# Mutating a minibinder against a Burkholderiales immunity protein

The target is immunity protein 50 of a polymorphic toxin system from Burkholderiales, possibly a single domain of it: MTLSYLDFDYSEDYEGAGTFDAMASVSPQQWPALQSEVAQVLTWCQQQFPQGPAPLEDGGDWDYDLQGSEETVAPLALQFNAATGAIERRAGAPGAPRITLTLSVSGSPSFCQALRSAFDLS

The starting design is a minibinder of 77 residues: MSAIERFLALLSPEQREIAERFFREARANPGRGAEVRRLRRELYAALFYGQGLPLTPETFKLFRAAFVEIYEEAKRQ

Predicted complex (target, then binder):
């Protein structure tokens, strides 16, 4: 299965457990598709490795960390006032928000190999 | 520059102090991957949510690379 939004990078910790980290930044119009993609990955994890999500230190096969934020940008109207020599500024209306999501998925070596194969990850 | 130094260079003085405490604690626990993973989650929240560090491809990549460096240092000990 090919992912459209999540681009994972892989690393290993001291104990041979691995972590896949992905970040995506999308518009509100794209958000439902990103949500669906994250759900596909996490649903696959749950179905294939029912001994999670749980902290690996508690005997879980995999765990995850899903974080997000929303940002808006307000343009500034800037104008030189020749009479005073000052730069005058005024905030414009904020634009549409940009939504950023990070997903970290960690697990045992067998979990990581399976996840890599299922989603064709590096 | 090391990955940790590159990440710290993005930070305000207050943000840098927070990150340095977490990196010191992570380095003090070599061979405890679970502890380092917990510290990574906590530092993520402290910087990106608590301190308002912008979450961008560059900041996330450098944040990640800093922890990869800690893992690699621990393997050499």
């Amino acid at each position: 299965m090919t992912l459209s939004y999540l681009d994972f990078d892989y690393s290993e910790d001291y104990e041979g457990a691995g972590t896949f980290d992905a970040m995506a930044s999308v518009s509100p119009q794209q958000w439902p598709a990103l949500q669906s993609e994250v759900a596909q990955v996490l649903t696959w994890c749950q179905q294939q490795f029912p001994q999670g999500p749980a902290p690996l230190e508690d005997g879980g096969d995999w765990d995850y960390d899903l974080q997000g934020s929303e940002e808006t940008v307000a343009p500034l109207a800037l104008q030189f006032n020749a009479a005073t020599g000052a730069i005058e500024r005024r905030a414009g209306a904020p634009g549409a928000p940009r939504i950023t999501l990070t997903l970290s998925v960690s697990g045992s070596p067998s979990f990581c190999q399976a996840l890599r194969s299922a989603f064709d990850l590096s | 520059m090391s990955a940790i130094e590159r990440f710290l260079a993005l930070l305000s003085p207050e943000q840098r102090e927070i990150a340095e405490r977490f990196f010191r604690e992570a380095r003090a626990n070599p061979g405890r991957g679970a502890e380092v993973r917990r510290l990574r989650r906590e530092l993520y929240a402290a910087l990106f949510y608590g301190q308002g560090l912008p979450l961008t491809p560059e900041t996330f990549k450098l944040f990640r690379a800093a922890f990869v460096e800690i893992y690699e240092e621990a393997k050499r000990q």

The site lies mostly on the target's strands, which present acidic side chains (Asp9, Asp13, Asp21, Asp65), neutral polar ones (Gln67, Thr100, Thr102, Ser104) and the hydrophobic Met23. Target loops add Tyr14, Glu15 and Glu57. The binder meets this surface mainly with helices 3 and 4 and the loop between them.

Nothing here is measured in a laboratory: both the structures and the outcomes are computed predictions. Each candidate is made from, and compared with, the template, meaning the best design so far.

1. What does p.Arg40Tyr do in binder helix 3, where the arginine forms a salt bridge with target Asp21 and a hydrogen bond with Ser104? The candidate is expected to be a weaker binder, and the template stays. The tyrosine cannot be placed reliably, but losing the positive charge opposite Asp21 is a plausible cause.

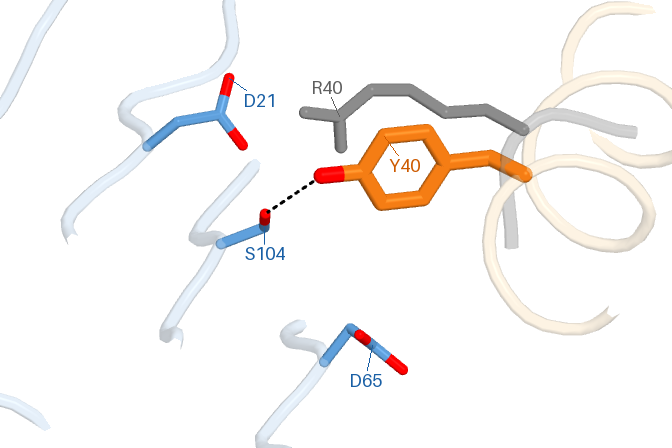
The p.Arg40Tyr site, with the old side chain in gray, the new one in orange and target Asp21, Asp65 and Ser104 in blue. Here and below, any dashes link polar atoms that lie close in one sampled model; a bond that most other predictions lack is treated as absent in the text.

2. Binder Phe60, in helix 4, rests against target Asp21, Met23 and Thr102, so how does p.Phe60Leu fare? Weaker binding is predicted, and the mutation is dropped. No dependable arrangement emerges for the leucine, which may be too small to cover the same surface as the ring.

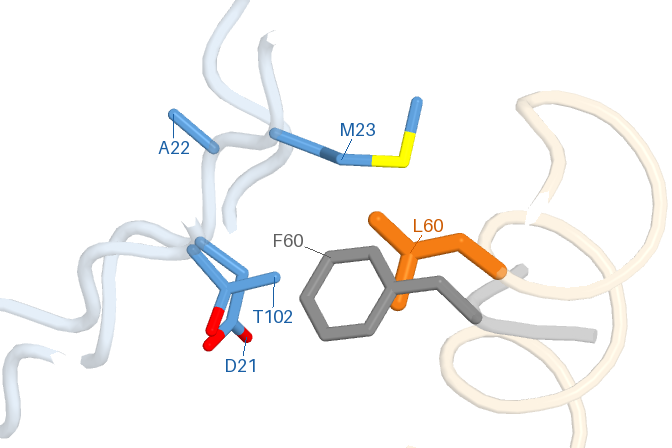
The p.Phe60Leu site with target Asp21, Ala22, Met23 and Thr102.

3. What follows from p.Val68Glu in helix 4, where the valine only grazes target Ser11? Predicted binding is about the same, so the template keeps its valine. The glutamate finds no lasting partner, suggesting a peripheral position. Elsewhere, binder Arg64 trades a hydrogen bond to the target's Tyr10 backbone for a salt bridge with Asp9, while binder Arg40 and Arg41 let go of Ser104 and Asp65, respectively.

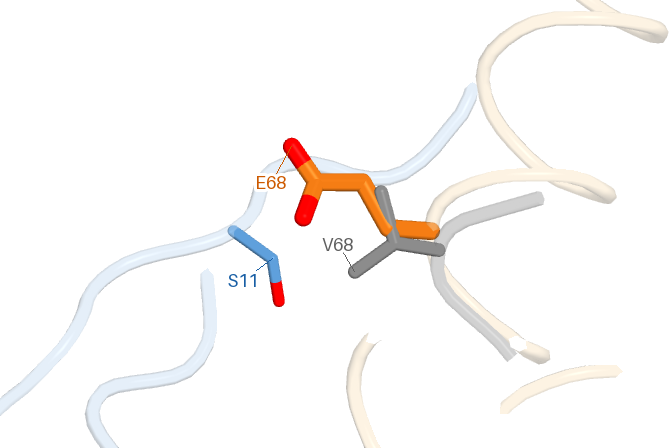
The p.Val68Glu site with target Ser11.

4. Binder Ala45, in helix 3, has no persistent contact with the target, so what comes of p.Ala45Arg? This candidate is expected to be a stronger binder and becomes the template. The arginine just reaches target Asp65 and Gln67. With such light contact, attraction to the acidic surface is a likelier explanation than packing.

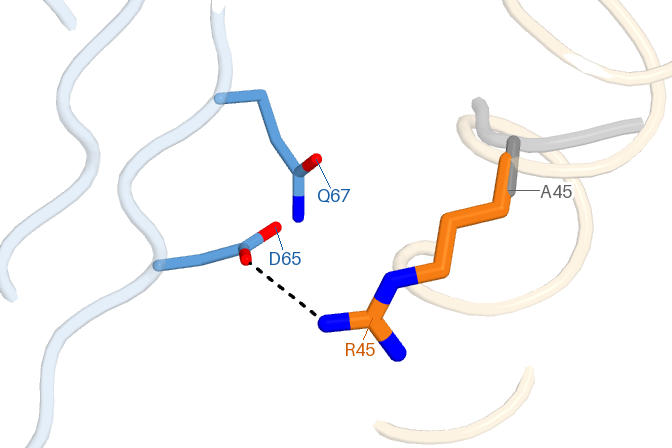
The p.Ala45Arg site with target Asp65 and Gln67.

5. How does p.Tyr71Asn affect helix 4, where the tyrosine lies against target Asp13 and Tyr14? The prediction is a stronger binder, and the mutation is carried forward. The asparagine stays against Asp13 but gives up Tyr14. The contacts do not explain the gain.

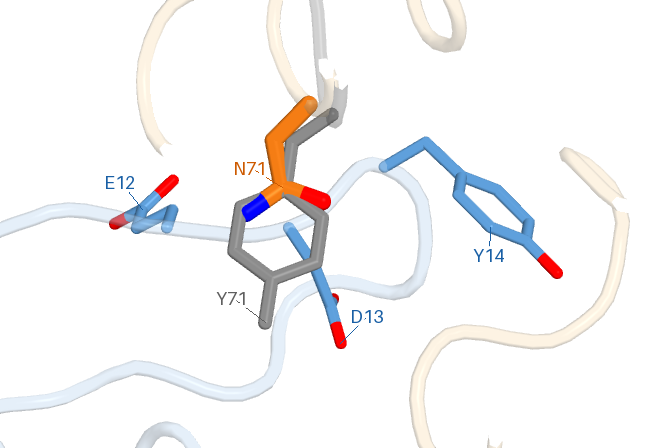
The p.Tyr71Asn site with target Glu12, Asp13 and Tyr14.

6. What happens when p.Phe60Trp enlarges the binder ring that sits on target Asp21, Met23 and Thr102? The result is expected to be a weaker binder and is set aside. Tryptophan keeps the same partners, but other contacts shift. Binder Tyr44 gains a hydrogen bond to Asp65 and stops packing against Gln67, which gains contacts with binder Arg45 and Tyr49. Binder Arg37 leaves Leu56, and Arg40 loses its bond to Ser104. This rearrangement may cost more than it returns.

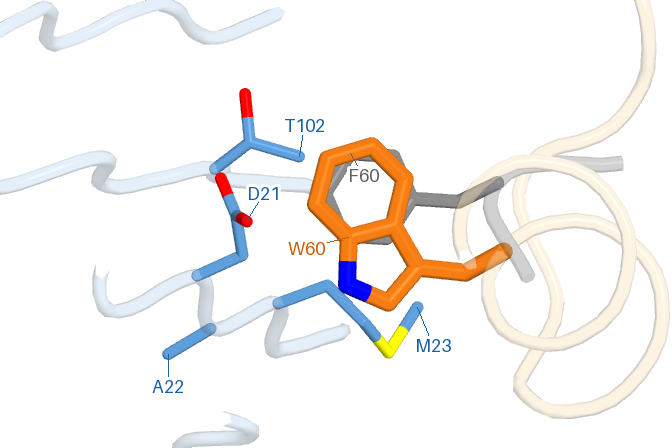
The p.Phe60Trp site with target Asp21, Ala22, Met23 and Thr102.

7. With binder Ala34 (helix 3) against target Glu57, and binder Leu55 (loop) against Met23, Thr100 and Thr102, what do p.Ala34Gly and p.Leu55Phe do together? A far weaker binder is expected, and neither is kept. The glycine hardly reaches Glu57, while the phenylalanine keeps Thr100 but exchanges Met23 and Thr102 for Gly68 and Ser69. A loosened helix or displaced loop packing could be responsible, but the effects cannot be separated.

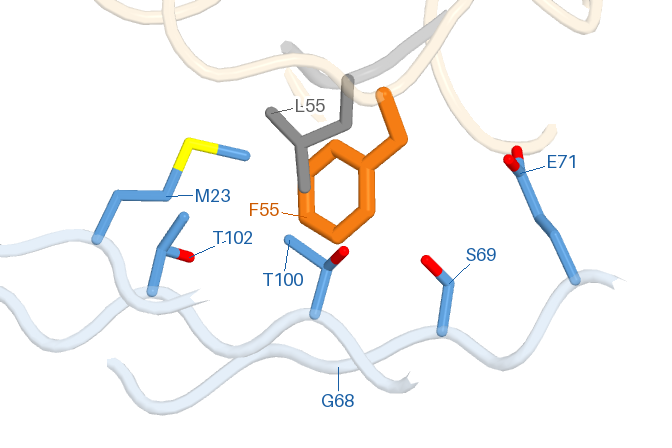
The p.Leu55Phe site with target Met23, Gly68, Ser69, Glu71, Thr100 and Thr102.

8. What of p.Gly31Lys with p.Pro57Arg, where the loop glycine brushes target Tyr14 and Glu15 and the helix 4 proline brushes Met23? The pair is expected to make a stronger binder, and both enter the template. The lysine settles against Tyr14, while the arginine still only skims Met23. The added packing or the extra positive charge near an acidic site may help, though neither mutation can be credited alone.

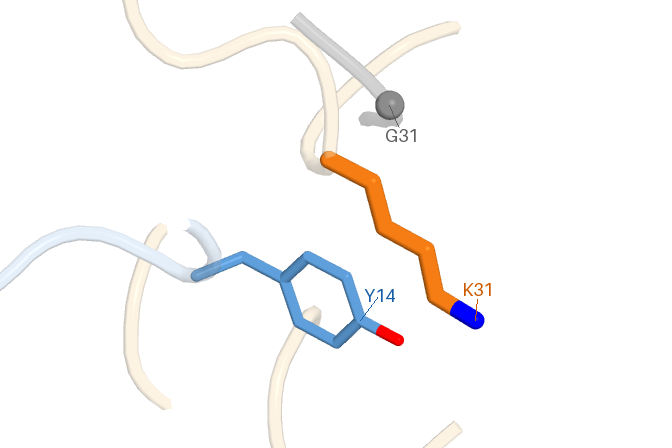
The p.Gly31Lys site with target Tyr14.

9. Binder Lys75, in helix 4, lightly contacts target Glu12, Asp13 and Tyr14, so what does p.Lys75Gly do? Binding is predicted to weaken, and the lysine stays. Glycine retains only a faint contact with Tyr14. It probably forfeits attraction to the acidic residues and may also fray the helix.

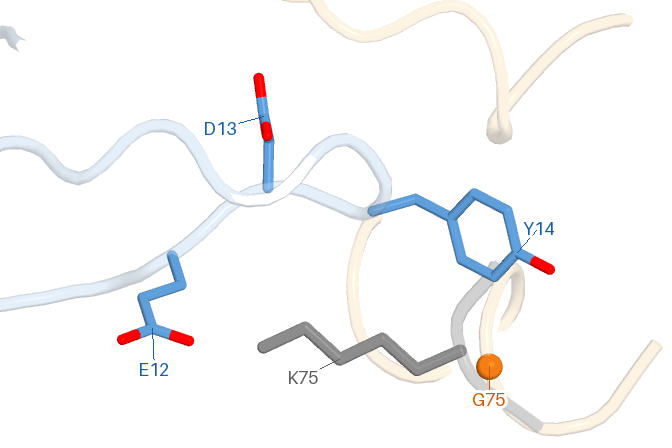
The p.Lys75Gly site with target Glu12, Asp13 and Tyr14.

10. How does p.Arg41Lys fare in helix 3, where the arginine leans on target Asp65? The candidate is expected to be a stronger binder and takes over as the template. Lysine keeps both the charge and the contact with Asp65, so the contacts offer no clear reason.

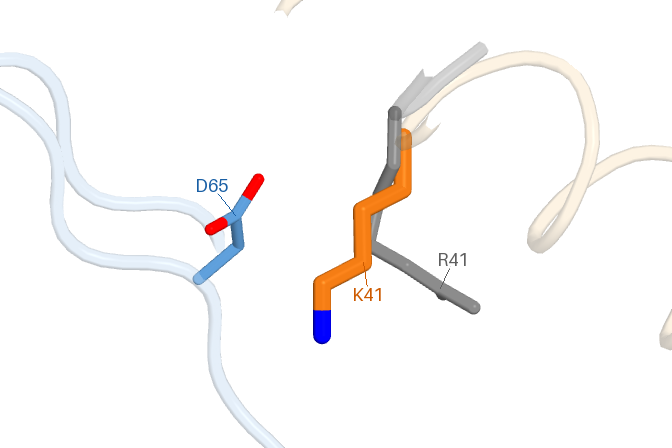
The p.Arg41Lys site with target Asp65.

11. Binder Tyr44, in helix 3, lies against target Gln67 and hydrogen-bonds to Thr102, so what is the effect of p.Tyr44His? A weaker binder is predicted, leaving the template unchanged. Histidine touches both residues without making the hydrogen bond, perhaps because it is shorter. Among other shifts, binder Tyr49 loses its hydrogen bond to Gln67.

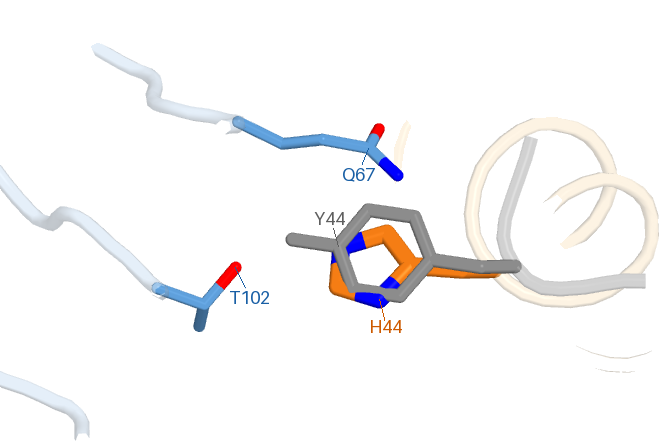
The p.Tyr44His site with target Gln67 and Thr102.

12. What results when p.Phe60Val replaces the binder ring over target Asp21, Met23 and Thr102? This candidate is expected to be a far weaker binder and is discarded. Valine reaches Met23 and Thr102 but not Asp21, and binder Arg64 shifts from target Asp9 and Tyr10 toward Ala22. As with leucine, a smaller aliphatic side chain seems to leave this patch underfilled.

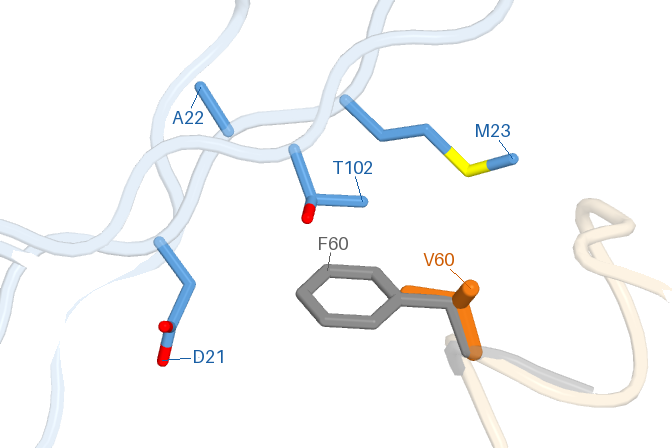
The p.Phe60Val site with target Asp21, Ala22, Met23 and Thr102.

13. What does p.Ala74Thr do in helix 4, where the alanine sits against target Tyr14? Modelled binding is weaker, so the alanine remains. Threonine touches the same residue, leaving the cause unclear, although its branched side chain generally suits a helix less well.

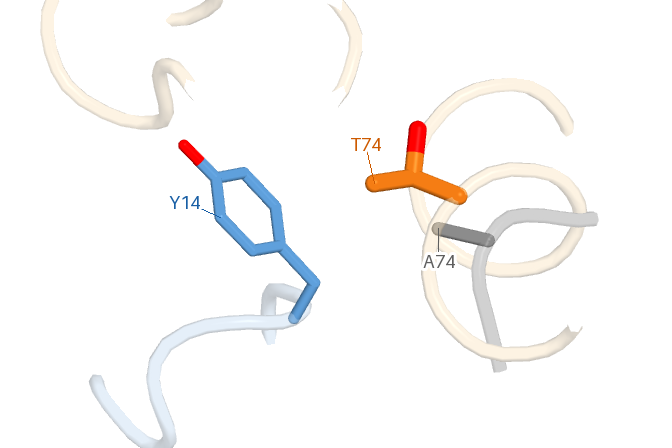
The p.Ala74Thr site with target Tyr14.

14. How does the binder respond to p.Tyr44Asn, given the tyrosine's packing against target Gln67 and its hydrogen bond to Thr102? It is expected to be a far weaker binder, and the template stands. Asparagine hydrogen-bonds to Asp65 and Thr102 but loses the Gln67 packing, and several helix 4 contacts shift. Hydrogen bonds alone apparently cannot replace the ring.

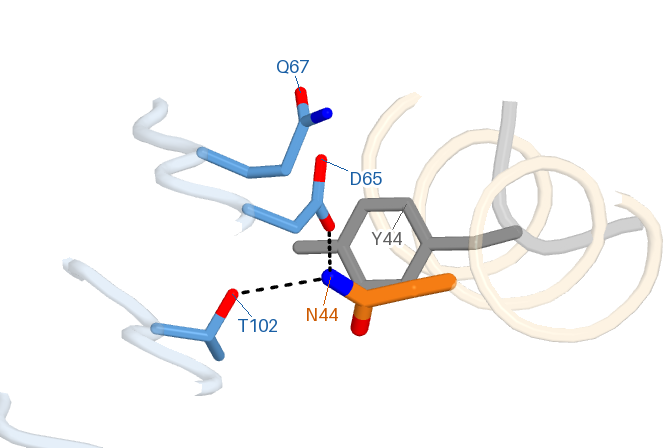
The p.Tyr44Asn site with target Asp65, Gln67 and Thr102.

15. What does p.Phe60Trp do in the present template, where the phenylalanine still covers target Asp21, Met23 and Thr102? This time a stronger binder is expected, and the mutation is kept. Tryptophan holds the same partners, binder Tyr44 gains packing against Thr102, and binder Arg40 keeps its bond to Ser104. Since candidate 6 the template has acquired Lys31, Lys41 and Arg57, which may help accommodate the larger ring, though which of them matters is unknown.

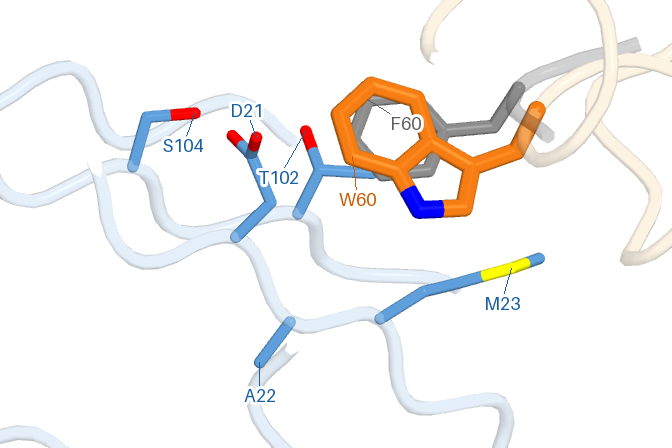
The p.Phe60Trp site with target Asp21, Ala22, Met23, Thr102 and Ser104.

16. Binder Tyr49, in helix 3, rests on target Gln67 and hydrogen-bonds to it and to the Gly68 backbone, while binder Leu55 lies against Thr100 and Thr102. What do p.Tyr49Gln and p.Leu55His do together? The prediction is a weaker binder, and neither is adopted. Glutamine keeps only the hydrogen bond to Gln67. Histidine contacts Met23, Thr100 and Thr102, but binder Tyr44 loses its hold on Thr102. Either mutation, or both, could be responsible.

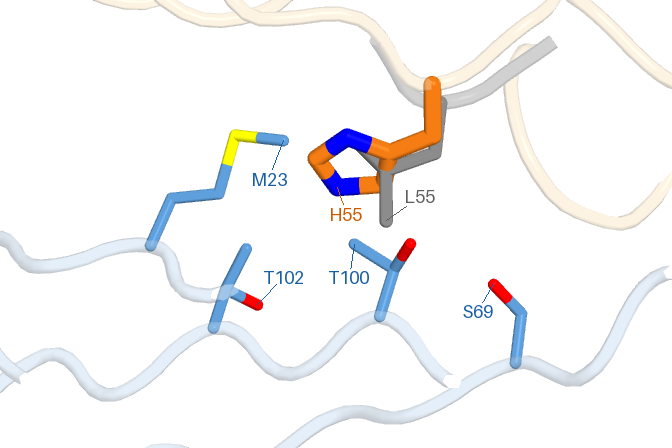
The p.Leu55His site with target Met23, Ser69, Thr100 and Thr102.

The best design overall is candidate 15: MSAIERFLALLSPEQREIAERFFREARANPKRGAEVRRLRKELYRALFYGQGLPLTRETWKLFRAAFVEINEEAKRQ

It carries p.Gly31Lys, p.Arg41Lys, p.Ala45Arg, p.Pro57Arg, p.Phe60Trp and p.Tyr71Asn. It is expected to be a far stronger binder than the starting design, and its interface is predicted with confidence.

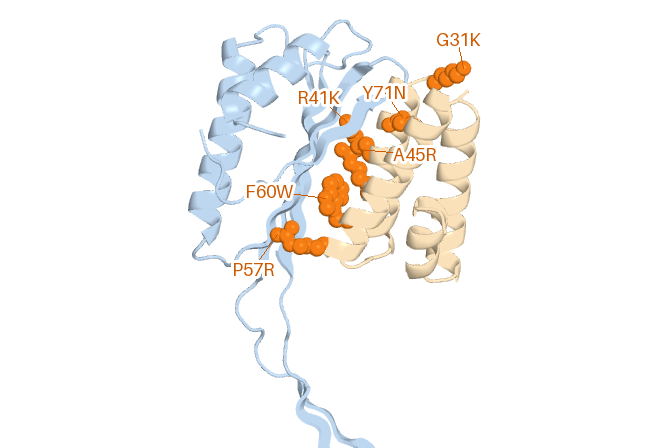
The whole final complex, with the target in pale blue, the binder in pale orange and side chains that differ from the start as orange spheres.

Against this target, the predictions favor aromatic side chains over the strands, surrounded by positive charge. Binder position 60 is best served by a large ring over target Asp21, Met23 and Thr102, with the choice of phenylalanine or tryptophan depending on the rest of the binder. Position 44 favors tyrosine, which combines packing against Gln67 with a hydrogen bond to Thr102. Binder Ala34, Tyr49 and Leu55 look worth keeping, although they are tested only in paired mutations.

On the charged side, binder Arg40 and Arg64 pair with target Asp21, and binder Arg37 with Asp13 and Glu57. The predictions also favor lysine at binder positions 41 and 75, arginine at 45, and Lys31 together with Arg57. Near target Asp13 and Tyr14, they prefer the compact Asn71 and Ala74. They argue against smaller aliphatic residues at 60, shorter polar residues at 44, threonine at 74, and giving up the basic side chains at 40 and 75.